# Designing a minibinder for head decoration protein

The target is head decoration protein.

Target sequence: MTSITETNNLGDLLKYEASSLYSREQITVAKGQNLKLGTVVGCDKDDVIKVINPTATDGTQTAIGVITSDVNATENTKAVIITRIAMLADHAVVWPGNITEEQKAAAIKQLEGRGIIIRKGV

Starting binder sequence: SEEDKKKVFKLFEKFEEARRKNKGDFKKTKKIGLALLKEMKEYANDPEVQEIVQGFEEYLDHMEDQ

Folding the sequences together gives this model.
């Protein structure tokens, strides 16, 4: 089947997935978050997501997926993440600016544990 | 059909369990995935399920390229 290319950056980010019905999940973005498509996210104990924070202790230190759209959450806002069986282009993945290489490597390994592989493009 | 999709999704769950058990062994995980792919193809009776199964096949093919 011919793939359908959206007019945003999702096609640049998402190279392969098993199925959009399986690989993606709707989840709540926490009030106050401003996420760009491709941002690595973690989930706190109340099942709301925020940009990954490697030094946190509330659960958001652990990568669970990548956001599929820009989200400006003036209130808790539903959005879609890629969280299972997918391959993402490294250059389109968005990290917080203060993340260290060790923290990034740990998050990449966490995503690999969920079946999300980040690959440098050709 | 919805029944075929549910069976394929259960096989995806088996694949994910195998991935967790084989932590970082992409070759072993791919081998298990290919066996599960053969089972998934038994349910690929309509175009929607065929696309889902084909997507998984492509994922497995690129799994070792990293």
């Amino acid at each position: 089947m011919t793939s359908i290319t959206e007019t945003n950056n999702l096609g640049d980010l998402l190279k392969y997935e098993a199925s959009s019905l399986y690989s993606r999940e709707q989840i709540t973005v926490a009030k106050g978050q401003n996420l760009k498509l491709g941002t690595v996210v973690g989930c706190d104990k109340d099942d709301v997501i925020k940009v990954i924070n490697p030094t946190a202790t509330d659960g958001t230190q652990t990568a669970i997926g990548v956001i599929t759209s820009d989200v400006n959450a003036t209130e808790n806002t539903k959005a879609v993440i890629i969280t299972r069986i997918a391959m993402l282009a490294d250059h389109a993945v968005v990290w917080p600016g203060n993340i260290t290489e060790e923290q990034k490597a740990a998050a990449i390994k966490q995503l690999e544990g969920r079946g999300i592989i980040i690959r440098k493009g050709v | 059909s919805e029944e075929d999709k549910k069976k394929v999704f259960k096989l995806f769950e088996k694949f994910e369990e195998a991935r967790r058990k084989n932590k970082g062994d992409f070759k072993k995980t791919k081998k298990i995935g290919l066996a599960l792919l053969k089972e998934m193809k038994e349910y690929a009776n309509d175009p929607e399920v065929q696309e889902i199964v084909q997507g998984f096949e492509e994922y497995l093919d690129h799994m070792e390229d990293q």

Nothing here is measured in a lab: every structure and outcome is a computed prediction.

1. Q: Is the binder variant F12→T/E16→Y/R19→P/D65→S predicted to strengthen or weaken binding? The starting design has no reliable placement on the target, so its contacts are unknown. A: Predicted to weaken it. The variant cannot be placed either, so no contacts explain the decline.

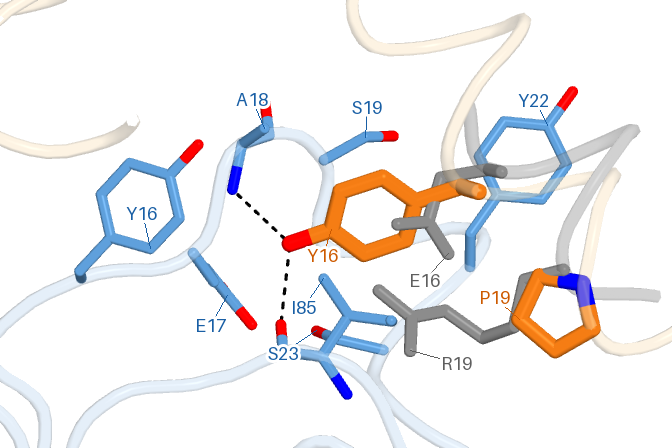
E16→Y/R19→P near target A18, Y22 and I85, with the old binder overlaid on the new pose; old side chains are gray, new ones orange and target residues blue. In every panel, a dashed line is a polar contact in that particular model; the text goes by what most predictions agree on, which may be fewer bonds.

2. Q: Before I order F9→Y/E13→Y/E16→M/I52→N, does it hurt predicted binding? These helix residues likewise have no known contacts. A: Yes, predicted binding suffers. Again no dependable complex emerges to show why, and the starting design stays.

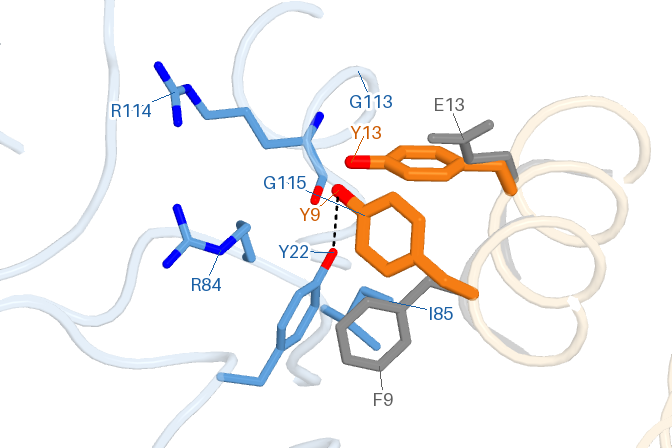
F9→Y/E13→Y near target Y22, R84 and I85, with the old binder overlaid on the new pose.

3. Q: Should I prioritize E16→V, which replaces only that glutamate in helix 1? A: Yes, predicted binding rises sharply. The binder now settles on the target, with V16 against target Y22, I85 and R114. A compact, nonpolar side chain probably suits the tyrosine and isoleucine better than a charged one. This becomes the best design so far.

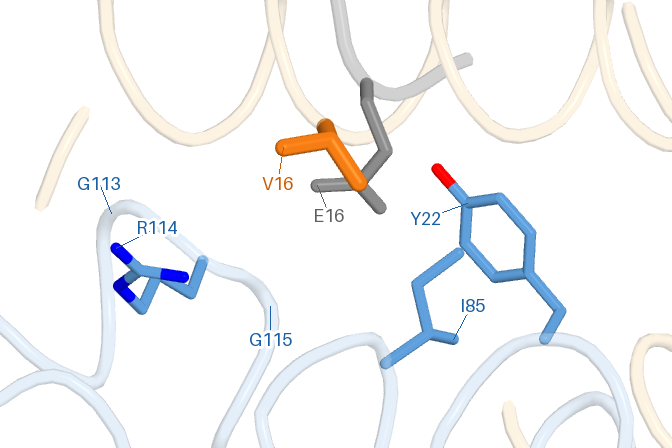
E16→V with target Y22, I85 and R114.

4. Q: Is R19→E predicted to strengthen or weaken binding? In helix 1, binder R19 hydrogen-bonds to the backbone of target E112 and rests on target G113. A: Predicted to weaken it greatly. The binder loses its clear placement, possibly because the new negative charge is repelled by target E112.

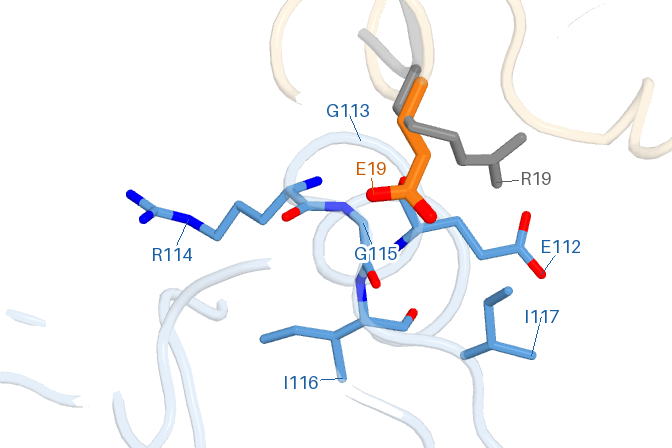
R19→E overlaid on the earlier design's pose, near target E112 and G113.

5. Q: Is E13→L/K23→Q/Y59→W/H62→V expected to hurt binding? Binder E13 hydrogen-bonds to target Y22, while loop residue K23 has no regular partner. In helix 3, Y59 lies across target I85, A86, M87 and I117 and bonds to the G115 backbone; H62 touches target M87 and bonds to Y16 and R119. A: Yes, predicted binding suffers badly, and no reliable complex remains. Disturbing the helix 3 contacts is a plausible cause, though no replacement is isolated.

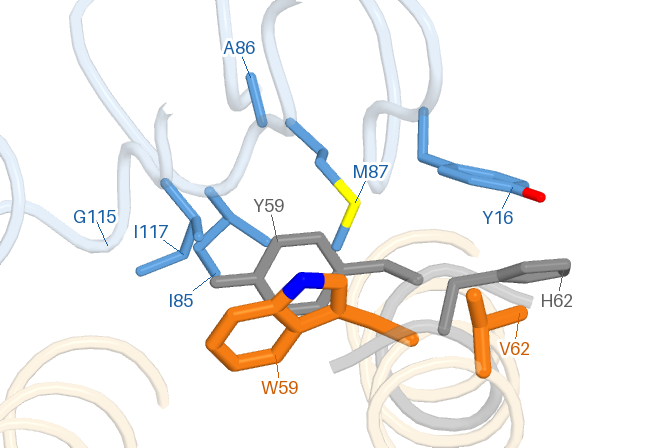
Y59→W/H62→V with target Y16, I85, M87 and I117.

6. Q: Does R19→S/K31→R deserve priority? Binder R19 contacts target E112 and G113; binder K31, in helix 2, has no lasting contact. A: Yes, predicted binding rises, and both replacements are kept. S19 gives up the hydrogen bond but still touches target G113, while R31 remains unengaged. Binder V16 gains target R84, and binder K23 gains target K109 and E112. The smaller serine may let its neighbours approach, although it is not tried alone.

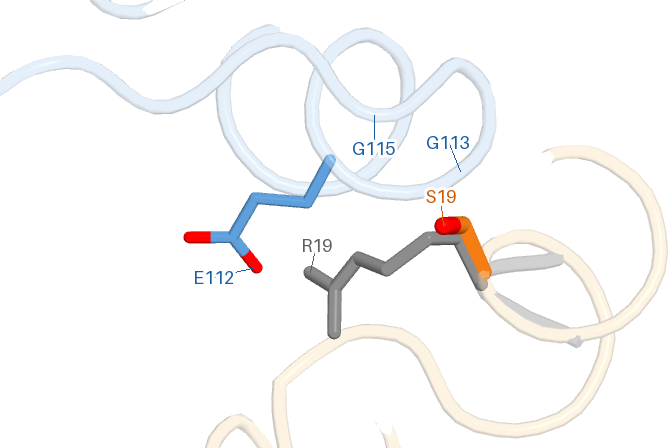
R19→S with target E112, G113 and G115.

7. Q: Is F26→N predicted to strengthen or weaken binding? Binder F26, in helix 2, leans on target E112 and I117. A: Predicted to weaken it. N26 finds no stable partner, and the adjacent binder loop loses K23's contacts with target K109 and E112, along with G24's backbone bond to E112. The aromatic ring probably both covers the target and braces that loop.

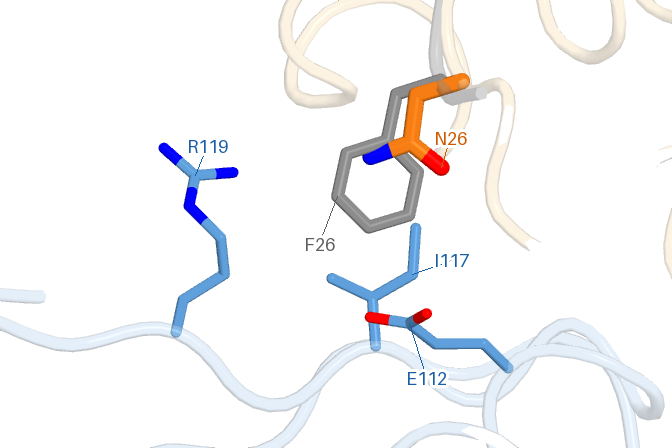
F26→N with target E112, I117 and R119.

8. Q: Before I order E13→D, does it hurt predicted binding? Binder E13 rests on target Y22 and bonds to it through its own backbone. A: No, it is essentially neutral and is not kept. D13 retains the backbone bond and trades packing for another hydrogen bond to Y22, perhaps an even exchange. Binder Q66 also gains contact with target R119.

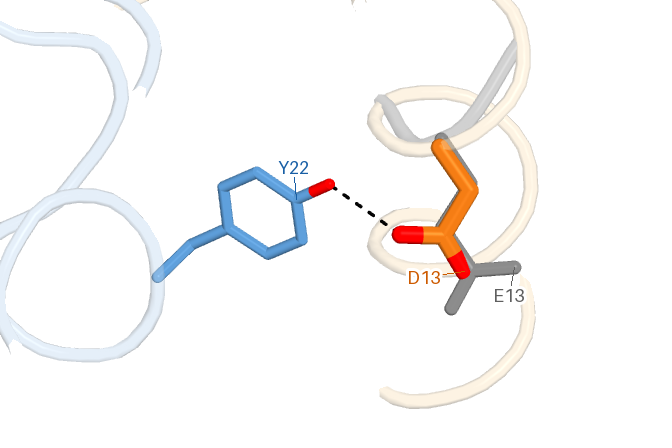
E13→D with target Y22.

9. Q: Should I prioritize K23→N/H62→M? Binder K23 touches target K109, E112 and G113; binder H62 sits against target Y16 and M87, hydrogen-bonding to Y16. A: No, predicted binding falls. N23 contacts only target K109, bonding to its backbone, and M62 keeps the packing without the hydrogen bond. Binder G24 loses its bond to target E112, and binder F56 leaves target A18. These losses probably outweigh the new bond.

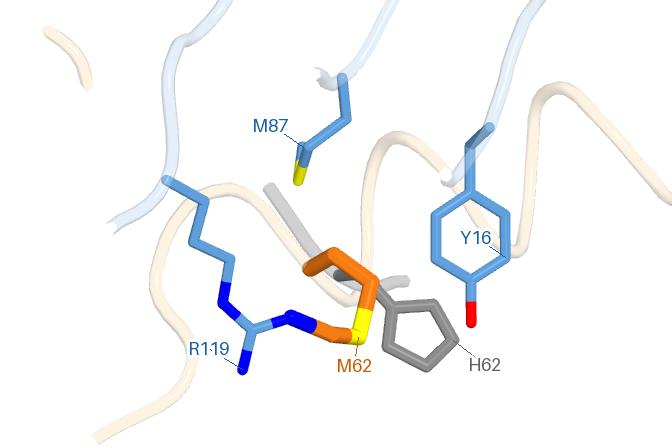
H62→M with target Y16, M87 and R119.

10. Q: Is F12→W/F26→N/E64→Y/D65→P predicted to strengthen or weaken binding? Binder F12, in helix 1, nestles against target A18, Y22 and I85, and F26 against target E112 and I117. In the binder's tail, E64 grazes target R119 and D65's backbone bonds to it. A: Predicted to weaken it greatly, leaving no trustworthy placement. F26→N is already unfavorable alone, and the bulkier tryptophan or rigid proline may add to the damage.

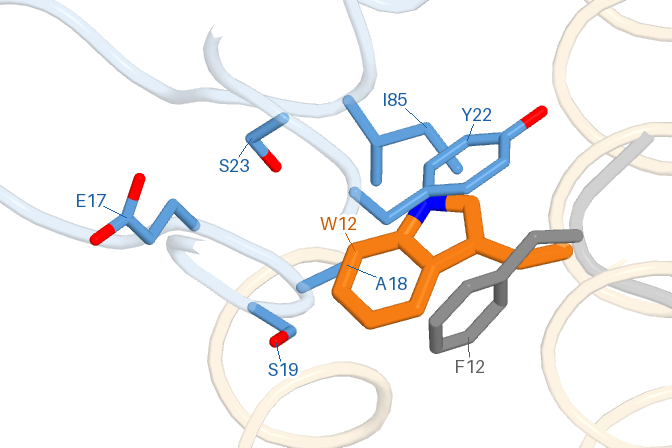
F12→W overlaid on the earlier design's pose, near target A18, Y22 and I85.

11. Q: Would V16→I/F26→H/G55→W/M63→D hurt predicted binding? Binder V16 touches target Y22, R84 and I85, and F26 touches target E112 and I117. In helix 3, G55 skims target E17 and A18, while M63 meets target I117 and bonds through its backbone to target R119. A: Yes, predicted binding suffers severely, and the binder's position becomes uncertain. Crowding at position 55 or a charge beside target I117 could be responsible, but the effects cannot be separated.

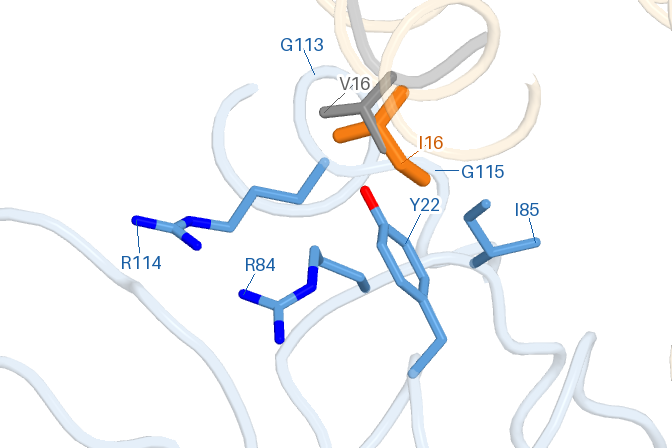
V16→I overlaid on the earlier design's pose, near target Y22, R84 and I85.

12. Q: Is S19→K/K23→Y/Y59→S/M63→W one to prioritize? Binder S19 and K23 both touch target G113, with K23 also reaching K109 and E112. Binder Y59 covers the target patch around I85 and M87, and M63 contacts target I117 and R119. A: No, predicted binding falls steeply. No convincing complex forms, plausibly because serine cannot fill the space left by Y59, though the other replacements may contribute.

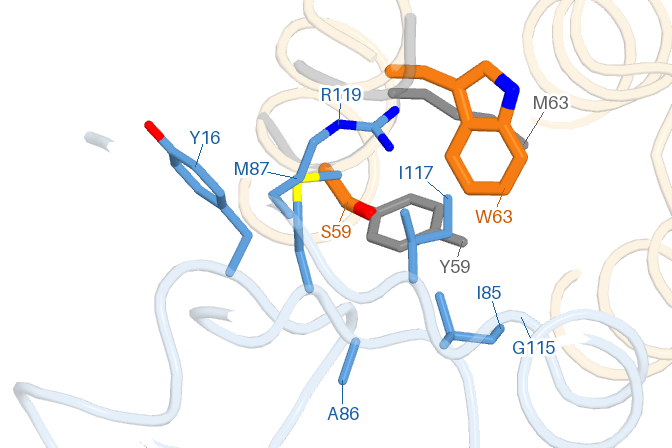
Y59→S/M63→W overlaid on the earlier design's pose, near target I85, M87 and I117.

13. Q: Is F12→N/R20→V predicted to strengthen or weaken binding? Binder F12 contacts target A18, Y22 and I85, and R20, also in helix 1, shares a backbone-to-backbone hydrogen bond with target G113. A: Predicted to weaken it greatly, with no clear placement left. Asparagine probably cannot replace the ring's nonpolar surface, and valine may unsettle the helix.

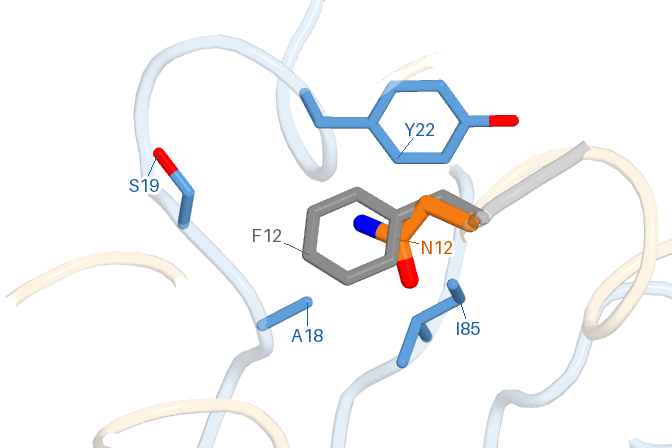
F12→N overlaid on the earlier design's pose, near target A18, Y22 and I85.

14. Q: Before I order F12→Q/Q66→M, does it hurt predicted binding? It replaces the same ring, along with the binder's last residue, which has no consistent contact. A: Yes, predicted binding suffers. Q12 keeps target Y22 and I85 but loses A18, and binder E13 stops packing against target Y22. Binder M66, V16 and R20 gain packing against target R119, R114 and G113, respectively, apparently too little to offset the missing ring.

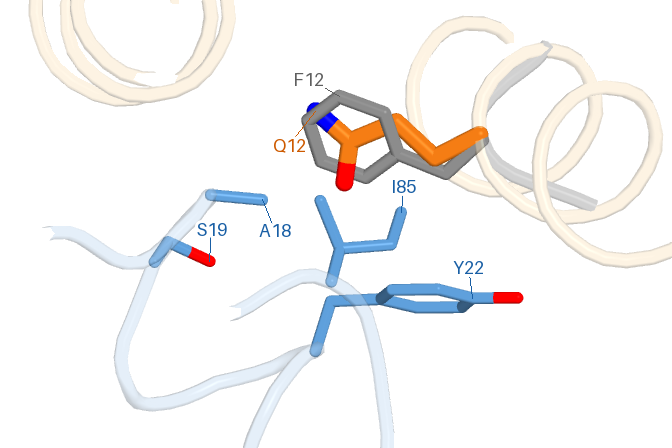
F12→Q with target A18, Y22 and I85.

15. Q: Should I prioritize E13→D/K23→V/G55→Q/E58→M? Binder E13 contacts target Y22, and K23 contacts target K109, E112 and G113. In helix 3, G55 brushes target E17 and A18, and E58 rests on target Y16. A: Yes, predicted binding rises, and all four replacements are kept. D13 adds a hydrogen bond to target Y22, V23 holds target K109 and E112, and Q55 makes only glancing contact. M58 lies on target Y16, now joined by binder Y59, while binder F56 leaves target A18. Nonpolar packing around Y16 may help, but no single replacement can take the credit.

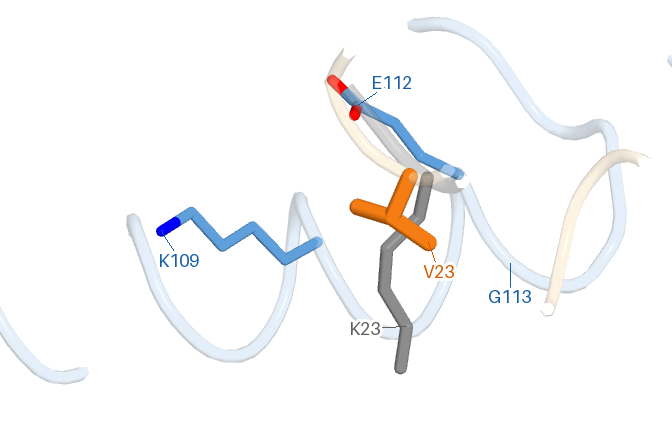
K23→V with target K109, E112 and G113.

16. Q: Is F9→L/S19→I/V23→G/H62→Y predicted to strengthen or weaken binding? In helix 1, binder F9 touches target L21 and Y22, and binder S19 grazes target E112, G113 and G115. V23 meets target K109 and E112, and H62 meets target Y16 and M87. A: Predicted to weaken it greatly. I19 touches target G113, but L9 loses target L21, G23 disengages, and Y62 loses target M87 and the hydrogen bond to Y16. Binder V16, R20 and Y59 also lose links to target R84, G113 and Y16, respectively, suggesting a general loosening.

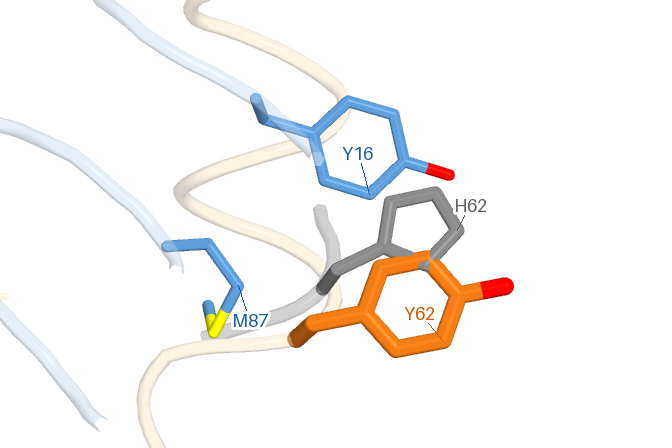
H62→Y with target Y16 and M87.

The best design overall is variant 15, which carries E13→D/E16→V/R19→S/K23→V/K31→R/G55→Q/E58→M. Its interface is confidently modelled, and its predicted binding is far better than the starting design's.

Final sequence: SEEDKKKVFKLFDKFVEASRKNVGDFKKTKRIGLALLKEMKEYANDPEVQEIVQQFEMYLDHMEDQ

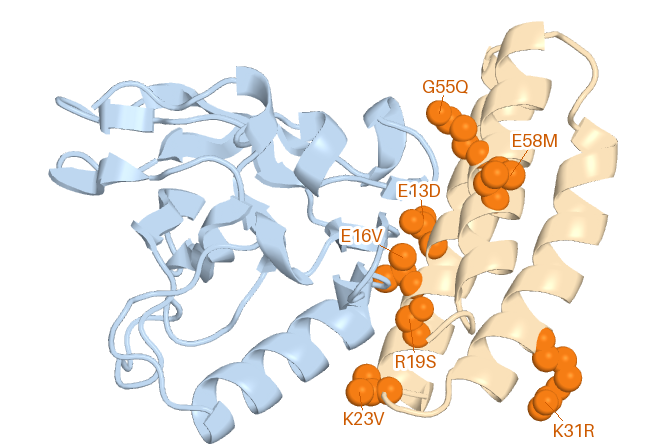
The final complex, with the target pale blue, the binder pale orange and side chains that differ from the start as orange spheres.

The predictions favor a largely nonpolar binder face edged with hydrogen bonds. In helix 1, the clearest preference is for a compact valine at position 16, against target Y22 and I85. Around it, binder F9, F12 and F15 supply aromatic packing, D13 bonds to target Y22, and R20's backbone bonds to target G113. A small residue appears to suit position 19, while binder V23 and F26 together cover target K109, E112 and I117.

In helix 3, the favored design lays Y59 across target I85, A86, M87 and I117, keeps H62 hydrogen-bonded to target Y16, and sets M58 and M63 against target Y16 and I117. These preferences are less certain, since these positions change only in combinations.

The predictions argue against glutamate at binder position 16 or 19 and against trading the ring at 26 for a small polar side chain. Combined replacements also suggest avoiding polar residues at position 12 and leaving Y59 and H62 in place.